# Nanobody edits against a nucleotidyltransferase domain-containing protein

A glutamate projects from a helix of the target, a nucleotidyltransferase domain-containing protein, and accepts hydrogen bonds from both side chains and backbone of the starting nanobody. Nearby lie hydrophobic side chains and a strand with accessible backbone. All structures and binding outcomes here come from prediction, not measurement.

Target: MTNIDTIKTTLTPIFEKYGVKKAVLFGSFAKNTMTEKSDIDLLVDSGLKGLKFIGFTEDIQNAVSRHVDVLDVTHIEKDSGIEKEISRHGKVIFNRTDN

Starting binder: EVQLVESGGGLVQPGGSLRLSCAASGFTFDYYYMYWVRQAPGKGLEWVATIMSRRKFKYYVDSVKGRFTISRDNAKKSLYLQMNSLRAEDTAVYYCARGGGGGGGGVLYMHDPKYRGQGTLVTVSS

Folding the sequences together gives this model.
């Protein structure tokens, strides 16, 4: 049974390990419309590139029991549908700048 | 028995195009992220592109953006890389790679043949 608190608890050590600056849930989990088959949608400000980013996403996927789509802020087009959804419904689950 | 078989490599002139294919078997293809990586002569592995399993979100290394397109057909268990406007620096062995190999810096499983195919050679030369 996956909920936002479980996602946050499970993923925070990984965000810390990789030095992620911020992580935001979007999609069904952010809107509280998720079902048992819903994917987790995650936008991160990771500072990671290339194989380091790939390794980060693999750790995320292996840590949870369901499929996770992980995007970095550099992968999102400005004024895209994803950007607008995140602005309206996104839930911040990690923010290193809030120390 | 996970199997990944790349094909479609060859010799092409600068500015030309090639389409690479990867046939997958032995696992639930549509569950996993898929990647293209490449290795130029005398160099290490370089990540080229990622495609997510079901949502088809895609992203690329900067040097190939606008020229390469990754795609997948989950019904056919196939991964593709359309390469346009090829340049000499694109010369490399291209590997199809499966996600889910494990964390710990992420990249080590990309050398494991269980998660990466045998490769297909692309040579861009005038």
């Amino acid at each position: 049974m996956t909920n936002i608190d479980t996602i946050k608890t499970t993923l925070t050590p990984i965000f810390e390990k990789y030095g992620v600056k911020k992580a935001v849930l979007f999609g069904s989990f952010a809107k509280n419309t998720m079902t048992e088959k819903s994917d987790i949608d995650l936008l991160v400000d990771s500072g990671l590139k290339g194989l380091k980013f790939i390794g980060f996403t693999e750790d995320i996927q292996n840590a949870v029991s369901r499929h996770v789509d992980v995007l970095d802020v550099t992968h999102i087009e400005k004024d895209s549908g994803i950007e607008k959804e995140i602005s309206r419904h996104g839930k911040v689950i990690f923010n290193r700048t809030d120390n | 028995e996970v199997q990944l078989v790349e094909s479609g490599g060859g010799l092409v002139q600068p500015g030309g195009s090639l389409r690479l294919s990867c046939a997958a078997s032995g696992f639930t293809f549509d569950y996993y992220y898929m990647y293209w990586v490449r290795q130029a002569p005398g160099k290490g592995l370089e990540w080229v592109a990622t495609i997510m399993s079901r949502r088809k979100f895609k992203y690329y290394v900067d040097s190939v953006k606008g020229r390469f397109t990754i795609s997948r057909d989950n019904a056919k268990k196939s991964l593709y890389l359309q390469m346009n406007s090829l340049r000499a620096e694109d010369t490399a062995v291209y590997y199809c790679a499966r996600g889910g190999g494990g964390g710990g810096g992420g990249v080590l499983y990309m050398h494991d043949p269980k998660y990466r195919g045998q490769g297909t050679l692309v040579t861009v030369s005038s």

Numbering is sequential along each chain rather than by an antibody scheme. Edits are always to the binder, and each design is made from, and compared with, the best design so far.

## Design 1

Problem: With Tyr33 to Met and Arg55 to Leu, would the binder hold the target more firmly?

Solution: No, it is predicted to hold less firmly. Binder Tyr33 rests against target His67 and hydrogen-bonds to the backbone of target Val68 and Val70, while binder Arg55 has no steady contact. Methionine's lack of a hydroxyl may matter, but the variant cannot be placed reliably.

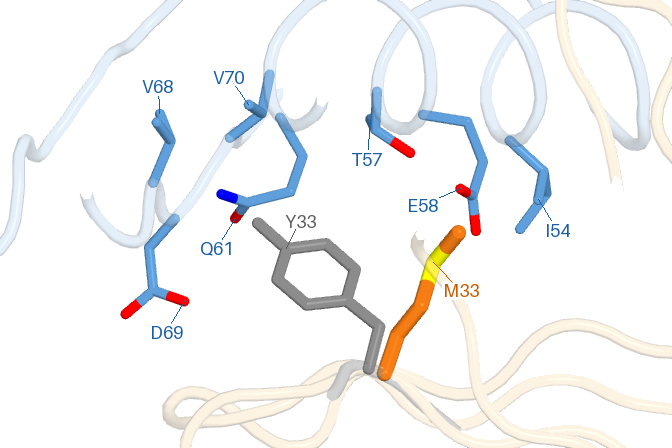
Tyr33 to Met near target Val68 and Val70, with the old side chain gray, the new orange and target residues blue. The close-ups each come from a single predicted structure, whose polar contacts are dashed; the description keeps to bonds found in a majority of the models.

## Design 2

Problem: How do Phe57 to Asp and Gly104 to Asn rate for binding?

Solution: Very harmful, by prediction. Binder Phe57 lies against target Leu71 and Ile82, hydrophobic neighbours that probably suit a carboxylate poorly. Binder Gly104's backbone hydrogen bond to target Asp59 could also suffer; the new contacts are uncertain.

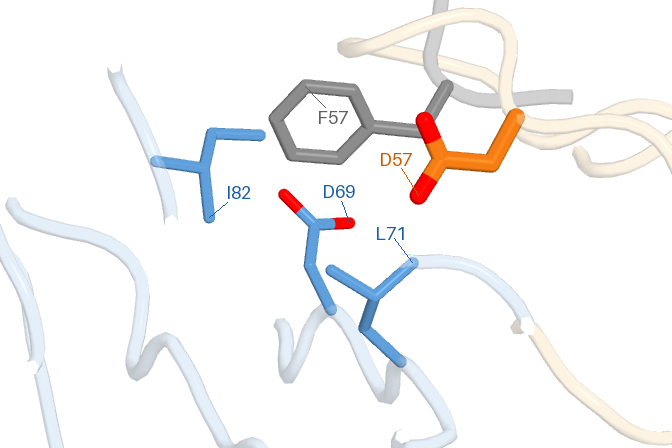
Phe57 to Asp beside target Leu71 and Ile82.

## Design 3

Problem: Is the binder worse after Ser53 to Pro and Tyr109 to Glu?

Solution: Yes, predicted binding is far worse, with no dependable pose. Originally, binder Ser53 hydrogen-bonds to target His67, and binder Tyr109 to target Glu58. Proline lacks serine's hydroxyl, and the new glutamate may repel the target's.

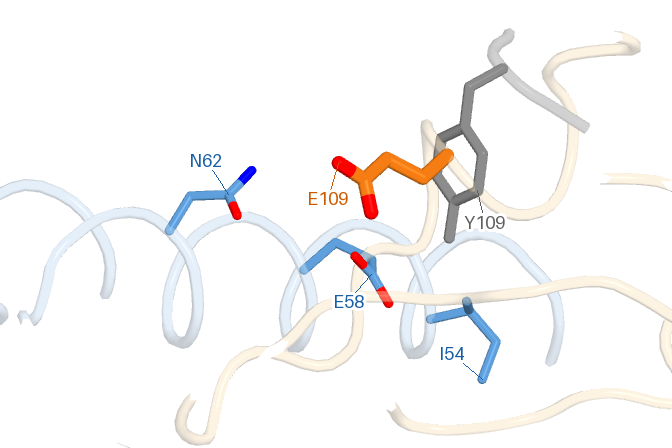
Tyr109 to Glu, overlaid on the earlier pose, near target Glu58.

## Design 4

Problem: How do Tyr33 to Ile and Thr50 to Ile affect complex formation?

Solution: It is predicted to be strongly disfavoured. Isoleucine cannot reproduce the tyrosine's hydrogen bonds to the target strand, and may crowd target Ile54, which binder Thr50 only grazes. No reliable structure settles either explanation.

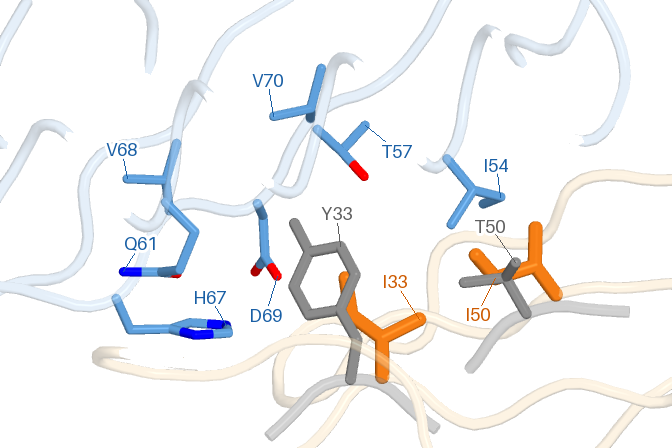
Tyr33 to Ile and Thr50 to Ile near target Ile54, Val68 and Val70.

## Design 5

Problem: Would Tyr31 to Asn, Met52 to Thr and Val107 to Thr tighten the hold?

Solution: Yes, the predicted hold is firmer, and all three edits carry forward. Binder Thr52 trades methionine's packing along the strand for a hydrogen bond to target Asp69, plausibly a better match for that acid. Binder Asn31 and Arg54 settle against target His67, and binder Thr107 retains contact with target Leu51, though binder Gly104 loses its hydrogen bond. No single edit can be credited.

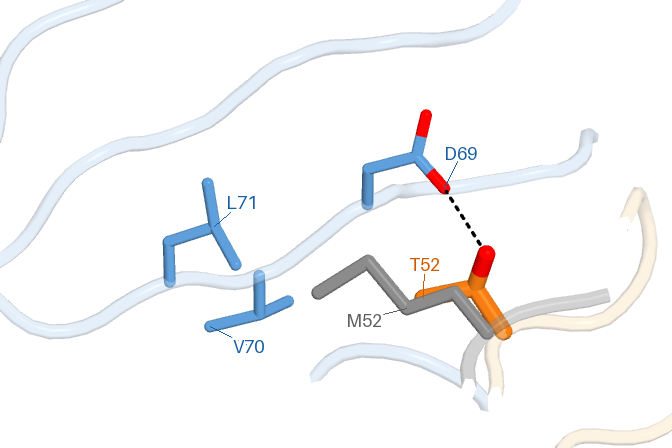
Met52 to Thr beside target Asp69, Val70 and Leu71.

## Design 6

Problem: How do Tyr35 to His and Arg54 to His rate?

Solution: They are predicted to be very harmful. Binder Tyr35 touches target Ile54 and hydrogen-bonds to target Glu58, while binder Arg54 forms a salt bridge with target Asp39. The shorter, mostly neutral histidines probably cannot substitute, though their placement is unresolved.

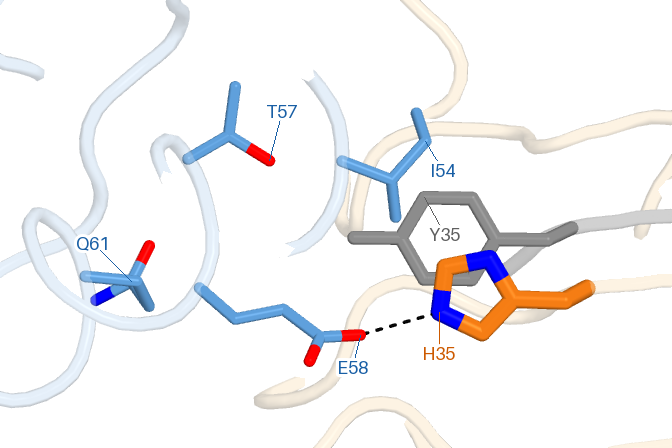
Tyr35 to His near target Ile54 and Glu58.

## Design 7

Problem: Is binding worse after Thr52 to Asp and Gly101 to Ala?

Solution: Yes, far worse in the prediction, which yields no trustworthy pose. Aspartate probably repels target Asp69, the threonine's hydrogen-bond partner. Alanine might also disturb binder Gly101's backbone hydrogen bond to target Glu58.

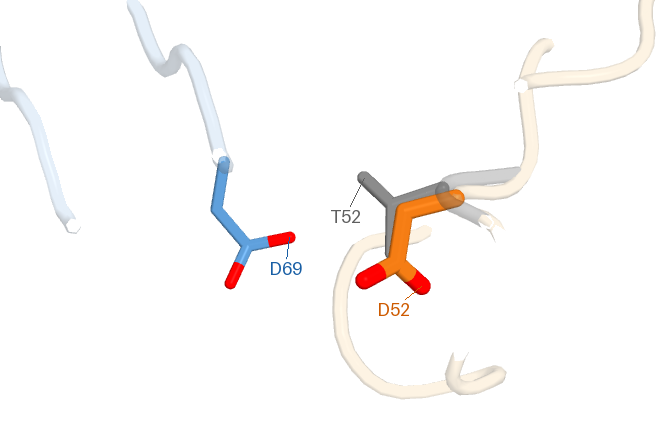
Thr52 to Asp, overlaid on the earlier pose, beside target Asp69.

## Design 8

Problem: What do Lys56 to Gly and Tyr109 to Phe do to complex formation?

Solution: It is predicted to be favoured, and both edits are kept. Binder Tyr109 by now only leans on target Glu58, so its hydroxyl may be dispensable; phenylalanine also reaches target Ile54. Binder Lys56's salt bridges to target Asp41 and Asp69 disappear, but binder Tyr33, Thr52 and Ser53 gain contacts with the latter, perhaps compensating.

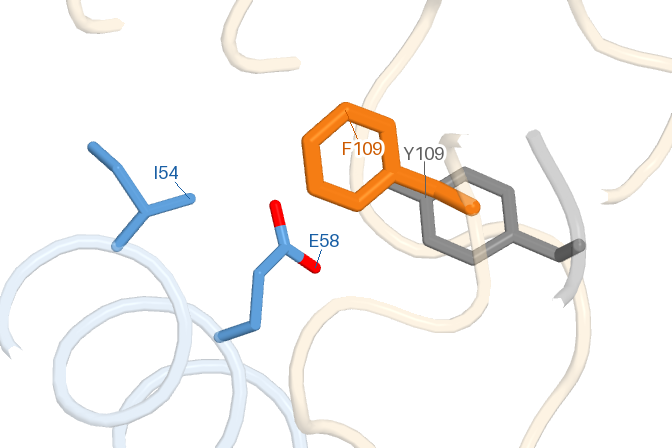
Tyr109 to Phe near target Ile54 and Glu58, with the old binder overlaid on the new pose.

## Design 9

Problem: Would Arg54 to Lys and Met110 to Ser give a firmer grip?

Solution: No, the predicted grip is weaker. Lysine still touches target Asp39 but loses arginine's salt bridge. Binder positions 107 and 110 both lose their packing with target Leu51, which binder Phe109's new contact there may not offset.

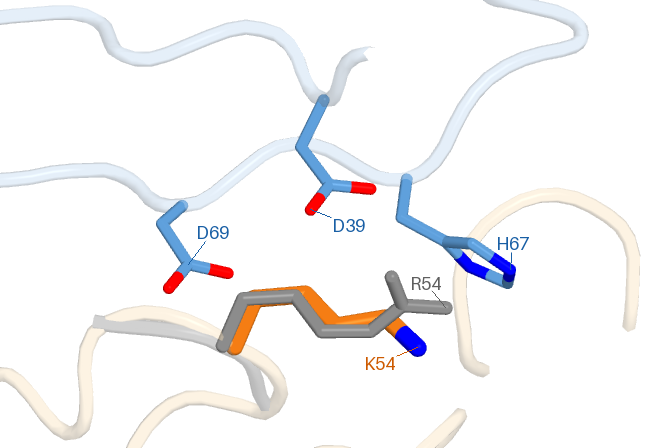
Arg54 to Lys near target Asp39, His67 and Asp69.

## Design 10

Problem: How do Tyr35 to Arg and Thr50 to Val rate?

Solution: Very harmful to modelled binding. Both original residues sit against target Ile54. Arginine could in principle pair with target Glu58, but its charge may fit badly beside the isoleucine. The new arrangement is uncertain.

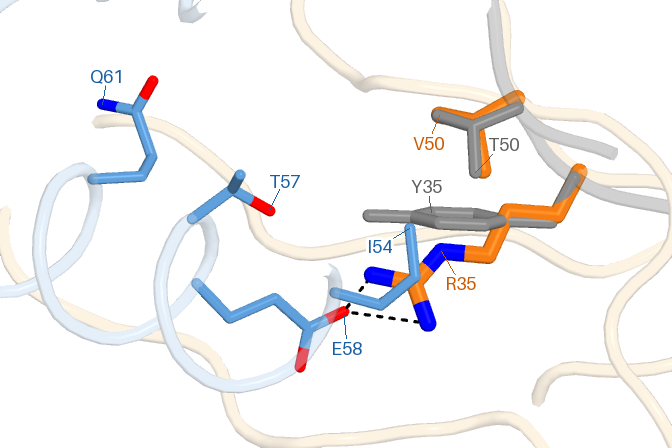
Tyr35 to Arg and Thr50 to Val near target Ile54 and Glu58.

## Design 11

Problem: Is the binder worse after Gly105 to Ala and Phe109 to Ile?

Solution: Yes, it is expected to bind worse. Isoleucine merely brushes target Glu58 and misses target Ile54, suggesting that the ring's reach matters. Alanine loses glycine's light contacts, and neighbouring binder Gly106 loses its backbone hydrogen bond to target Asp59.

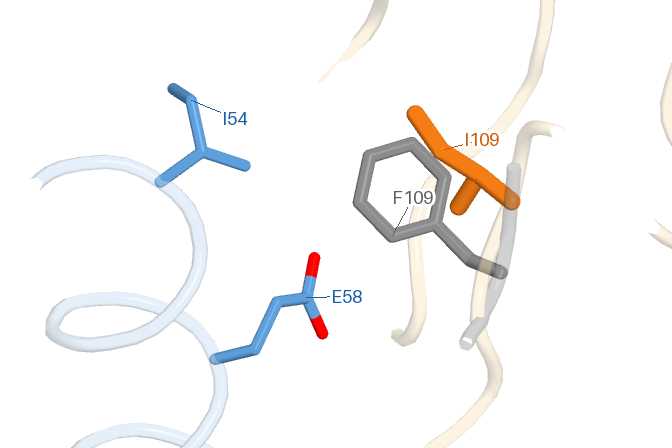
Phe109 to Ile near target Ile54 and Glu58.

## Design 12

Problem: How do Tyr33 to Asn and Thr52 to Ser affect complex formation?

Solution: It is predicted to be disfavoured. Serine preserves the hydrogen bond to target Asp69, though not the packing. Asparagine, probably too short, loses the tyrosine's bonds to the target strand.

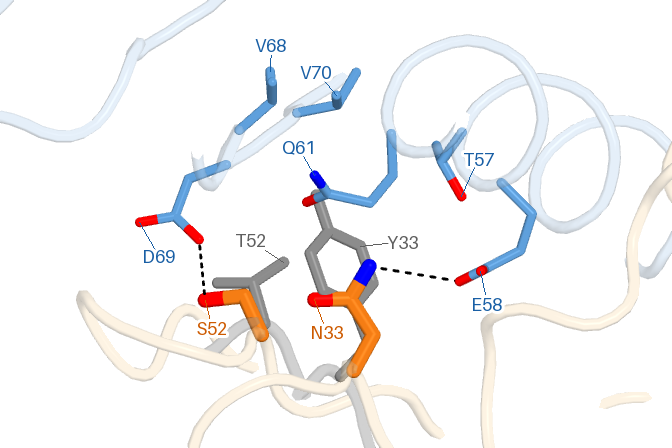
Tyr33 to Asn and Thr52 to Ser near target Val68, Asp69 and Val70.

## Design 13

Problem: Would Tyr33 to Leu and Tyr59 to Ile strengthen the hold?

Solution: No, the computed hold is far weaker. Both tyrosines hydrogen-bond to the backbone of target Val70, which neither new side chain can do. Binder Ile59 meets target Leu71 and His75, apparently an inadequate exchange, and binder Tyr35 loses target Glu58.

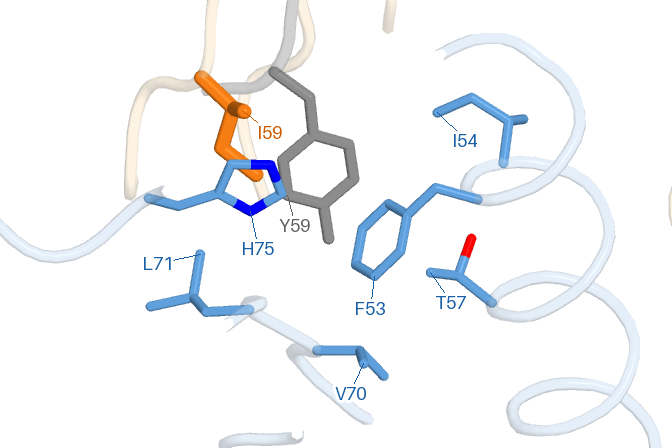
Tyr59 to Ile near target Phe53, Val70, Leu71 and His75.

## Design 14

Problem: How do Asp30 to Ser and Ser53 to Gly rate?

Solution: Beneficial, by prediction, and both carry forward. The contacts do not explain this: binder position 30 has no steady partner before or after, and glycine gives up serine's hydrogen bond to target Asp69. Removing negative charge near an acidic site might help, as might a more flexible loop.

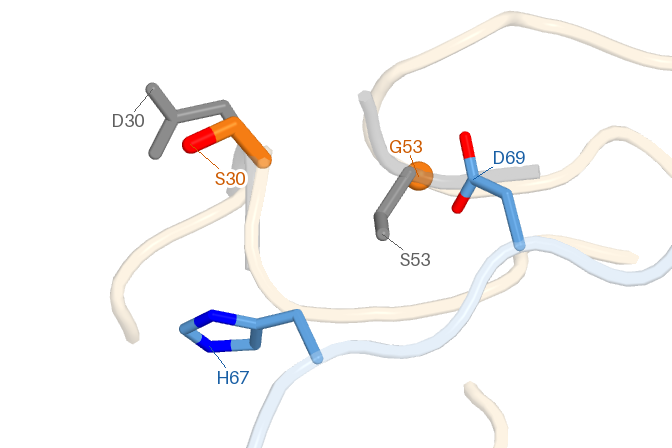
Ser53 to Gly and Asp30 to Ser, with target His67 and Asp69.

## Design 15

Problem: Is binding worse after Tyr33 to Asn and Thr52 to Leu?

Solution: Yes, predicted binding is far worse. Asparagine hydrogen-bonds to target Thr57 and Glu58 instead of the strand, and leucine loses threonine's bond to target Asp69. The new helix contacts apparently cannot replace these strand anchors.

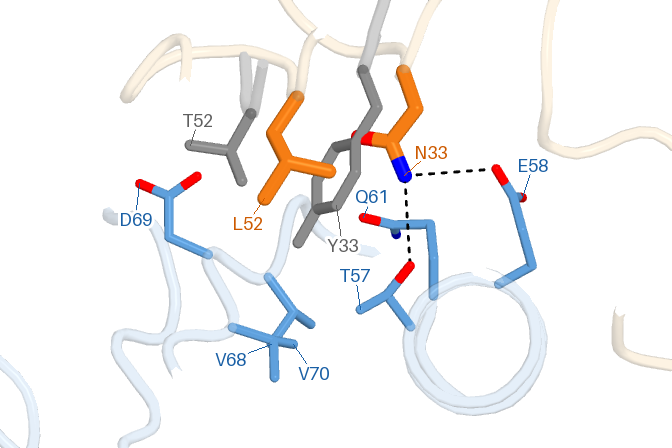
Tyr33 to Asn and Thr52 to Leu near target Thr57, Glu58 and Asp69.

## Design 16

Problem: What do Gly53 to Ile and Gly105 to Leu do to complex formation?

Solution: It is predicted to be disfavoured. Isoleucine gains contacts with target His67 and Asp69, but binder Arg54 stops packing against that histidine. Leucine finds no steady partner, and binder Gly106 again loses target Asp59. Added bulk may distort either loop.

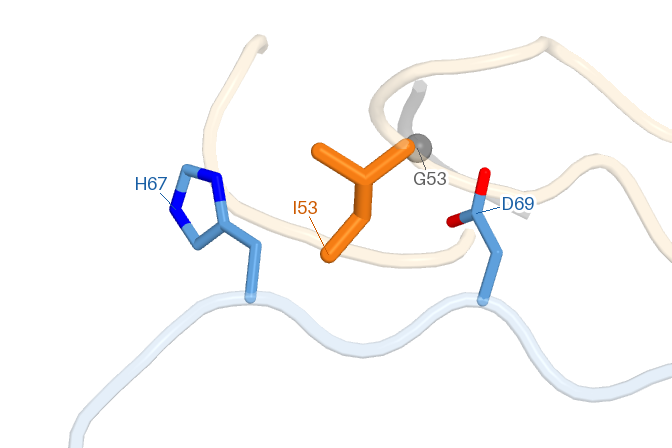
Gly53 to Ile beside target His67 and Asp69.

## Design 17

Problem: Would Asn31 to Asp and Tyr33 to Asn make the binder hold more firmly?

Solution: No, far less firmly, as modelled. Aspartate keeps only a backbone hydrogen bond to target His67 and adds negative charge near an acidic surface. Binder Asn33 makes only glancing contacts in place of the strand bonds. Both edits may contribute.

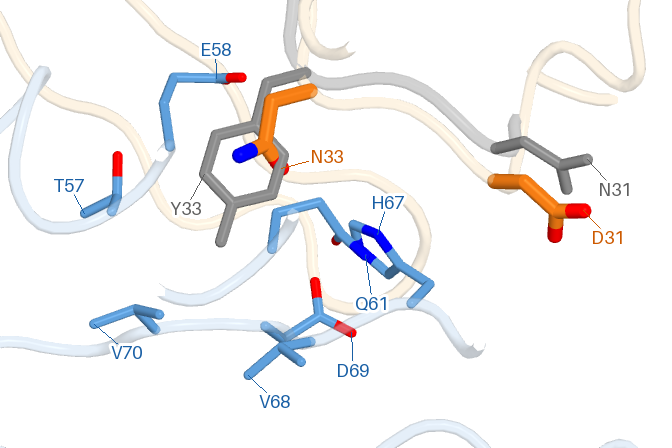
Tyr33 to Asn and Asn31 to Asp near target His67, Val68 and Val70.

## Design 18

Problem: How do Thr52 to His and Phe57 to His rate?

Solution: They are expected to harm binding. Binder His52 gains strand contacts, but binder His57 loses phenylalanine's packing with target Phe26, Val70 and Ile82. That loss, with binder Arg54's reduced contacts, may outweigh the gain.

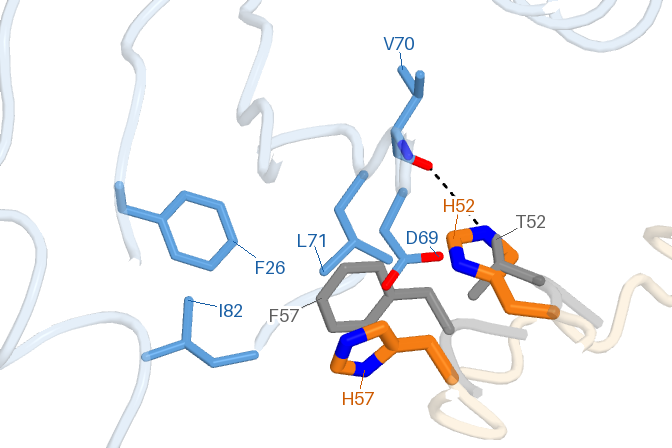
Phe57 to His and Thr52 to His near target Phe26, Asp69, Leu71 and Ile82.

## Design 19

Problem: Is the binder worse after Asn31 to Thr, Tyr33 to Thr and Gly103 to Gln?

Solution: Yes, it is predicted to bind far worse. Binder Thr31 keeps asparagine's contacts with target His67, and glutamine has no steady partner. The likelier costs are that binder Thr33 only skims target Val68 and binder Thr52 loses its hydrogen bond to target Asp69.

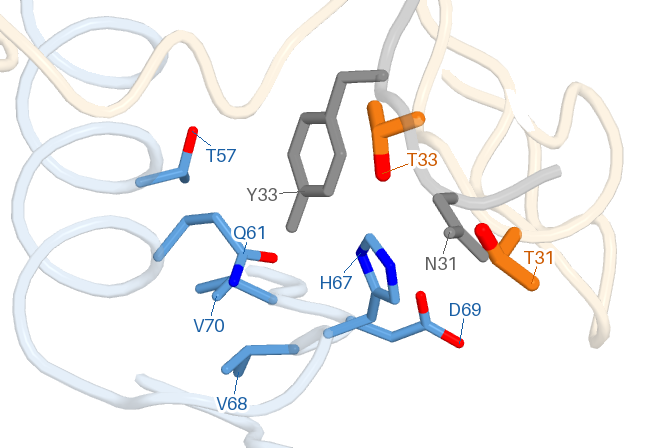
Tyr33 to Thr and Asn31 to Thr near target His67, Val68 and Asp69.

## What the target wants

The best design overall is Design 14, which inherits the edits of Designs 5 and 8 and is predicted to bind far better than the start, with a confidently modelled interface.

Final binder: EVQLVESGGGLVQPGGSLRLSCAASGFTFSNYYMYWVRQAPGKGLEWVATITGRRGFKYYVDSVKGRFTISRDNAKKSLYLQMNSLRAEDTAVYYCARGGGGGGGGTLFMHDPKYRGQGTLVTVSS

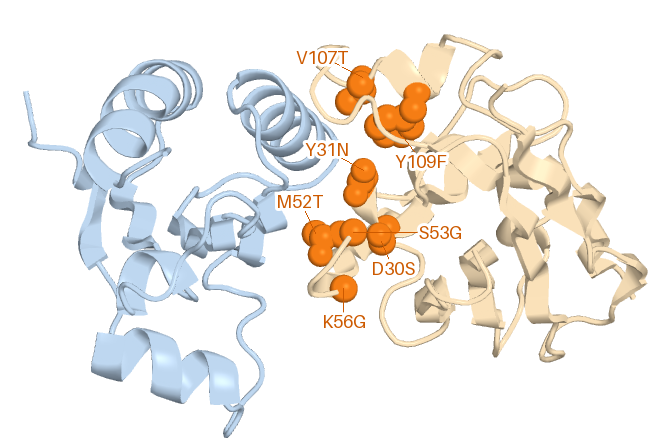
The final complex, with the target pale blue, the binder pale orange and side chains that differ from the start as orange spheres.

Because edits always come in groups, preferences at single positions are inferences. Along the target strand, the predictions favour tyrosines at binder positions 33 and 59 to hydrogen-bond with the backbone, and a small hydrogen-bond donor, binder Thr52, facing target Asp69.

They also favour aromatic packing: binder Tyr35 and Phe109 against target Ile54 and Glu58, with the tyrosine bonding to that glutamate; binder Trp47 against target Leu51; and binder Phe57 among target Phe26, Leu71 and Ile82. Binder Arg54 and Arg55 pair with target Asp39 and Asp41, binder Asn31 meets target His67, and the glycine-rich CDR3 offers its backbone to the target helix.

The predictions argue against replacing the binder's Tyr33, Tyr35 or Phe57, enlarging its loop glycines, or bringing new carboxylates to this acidic site.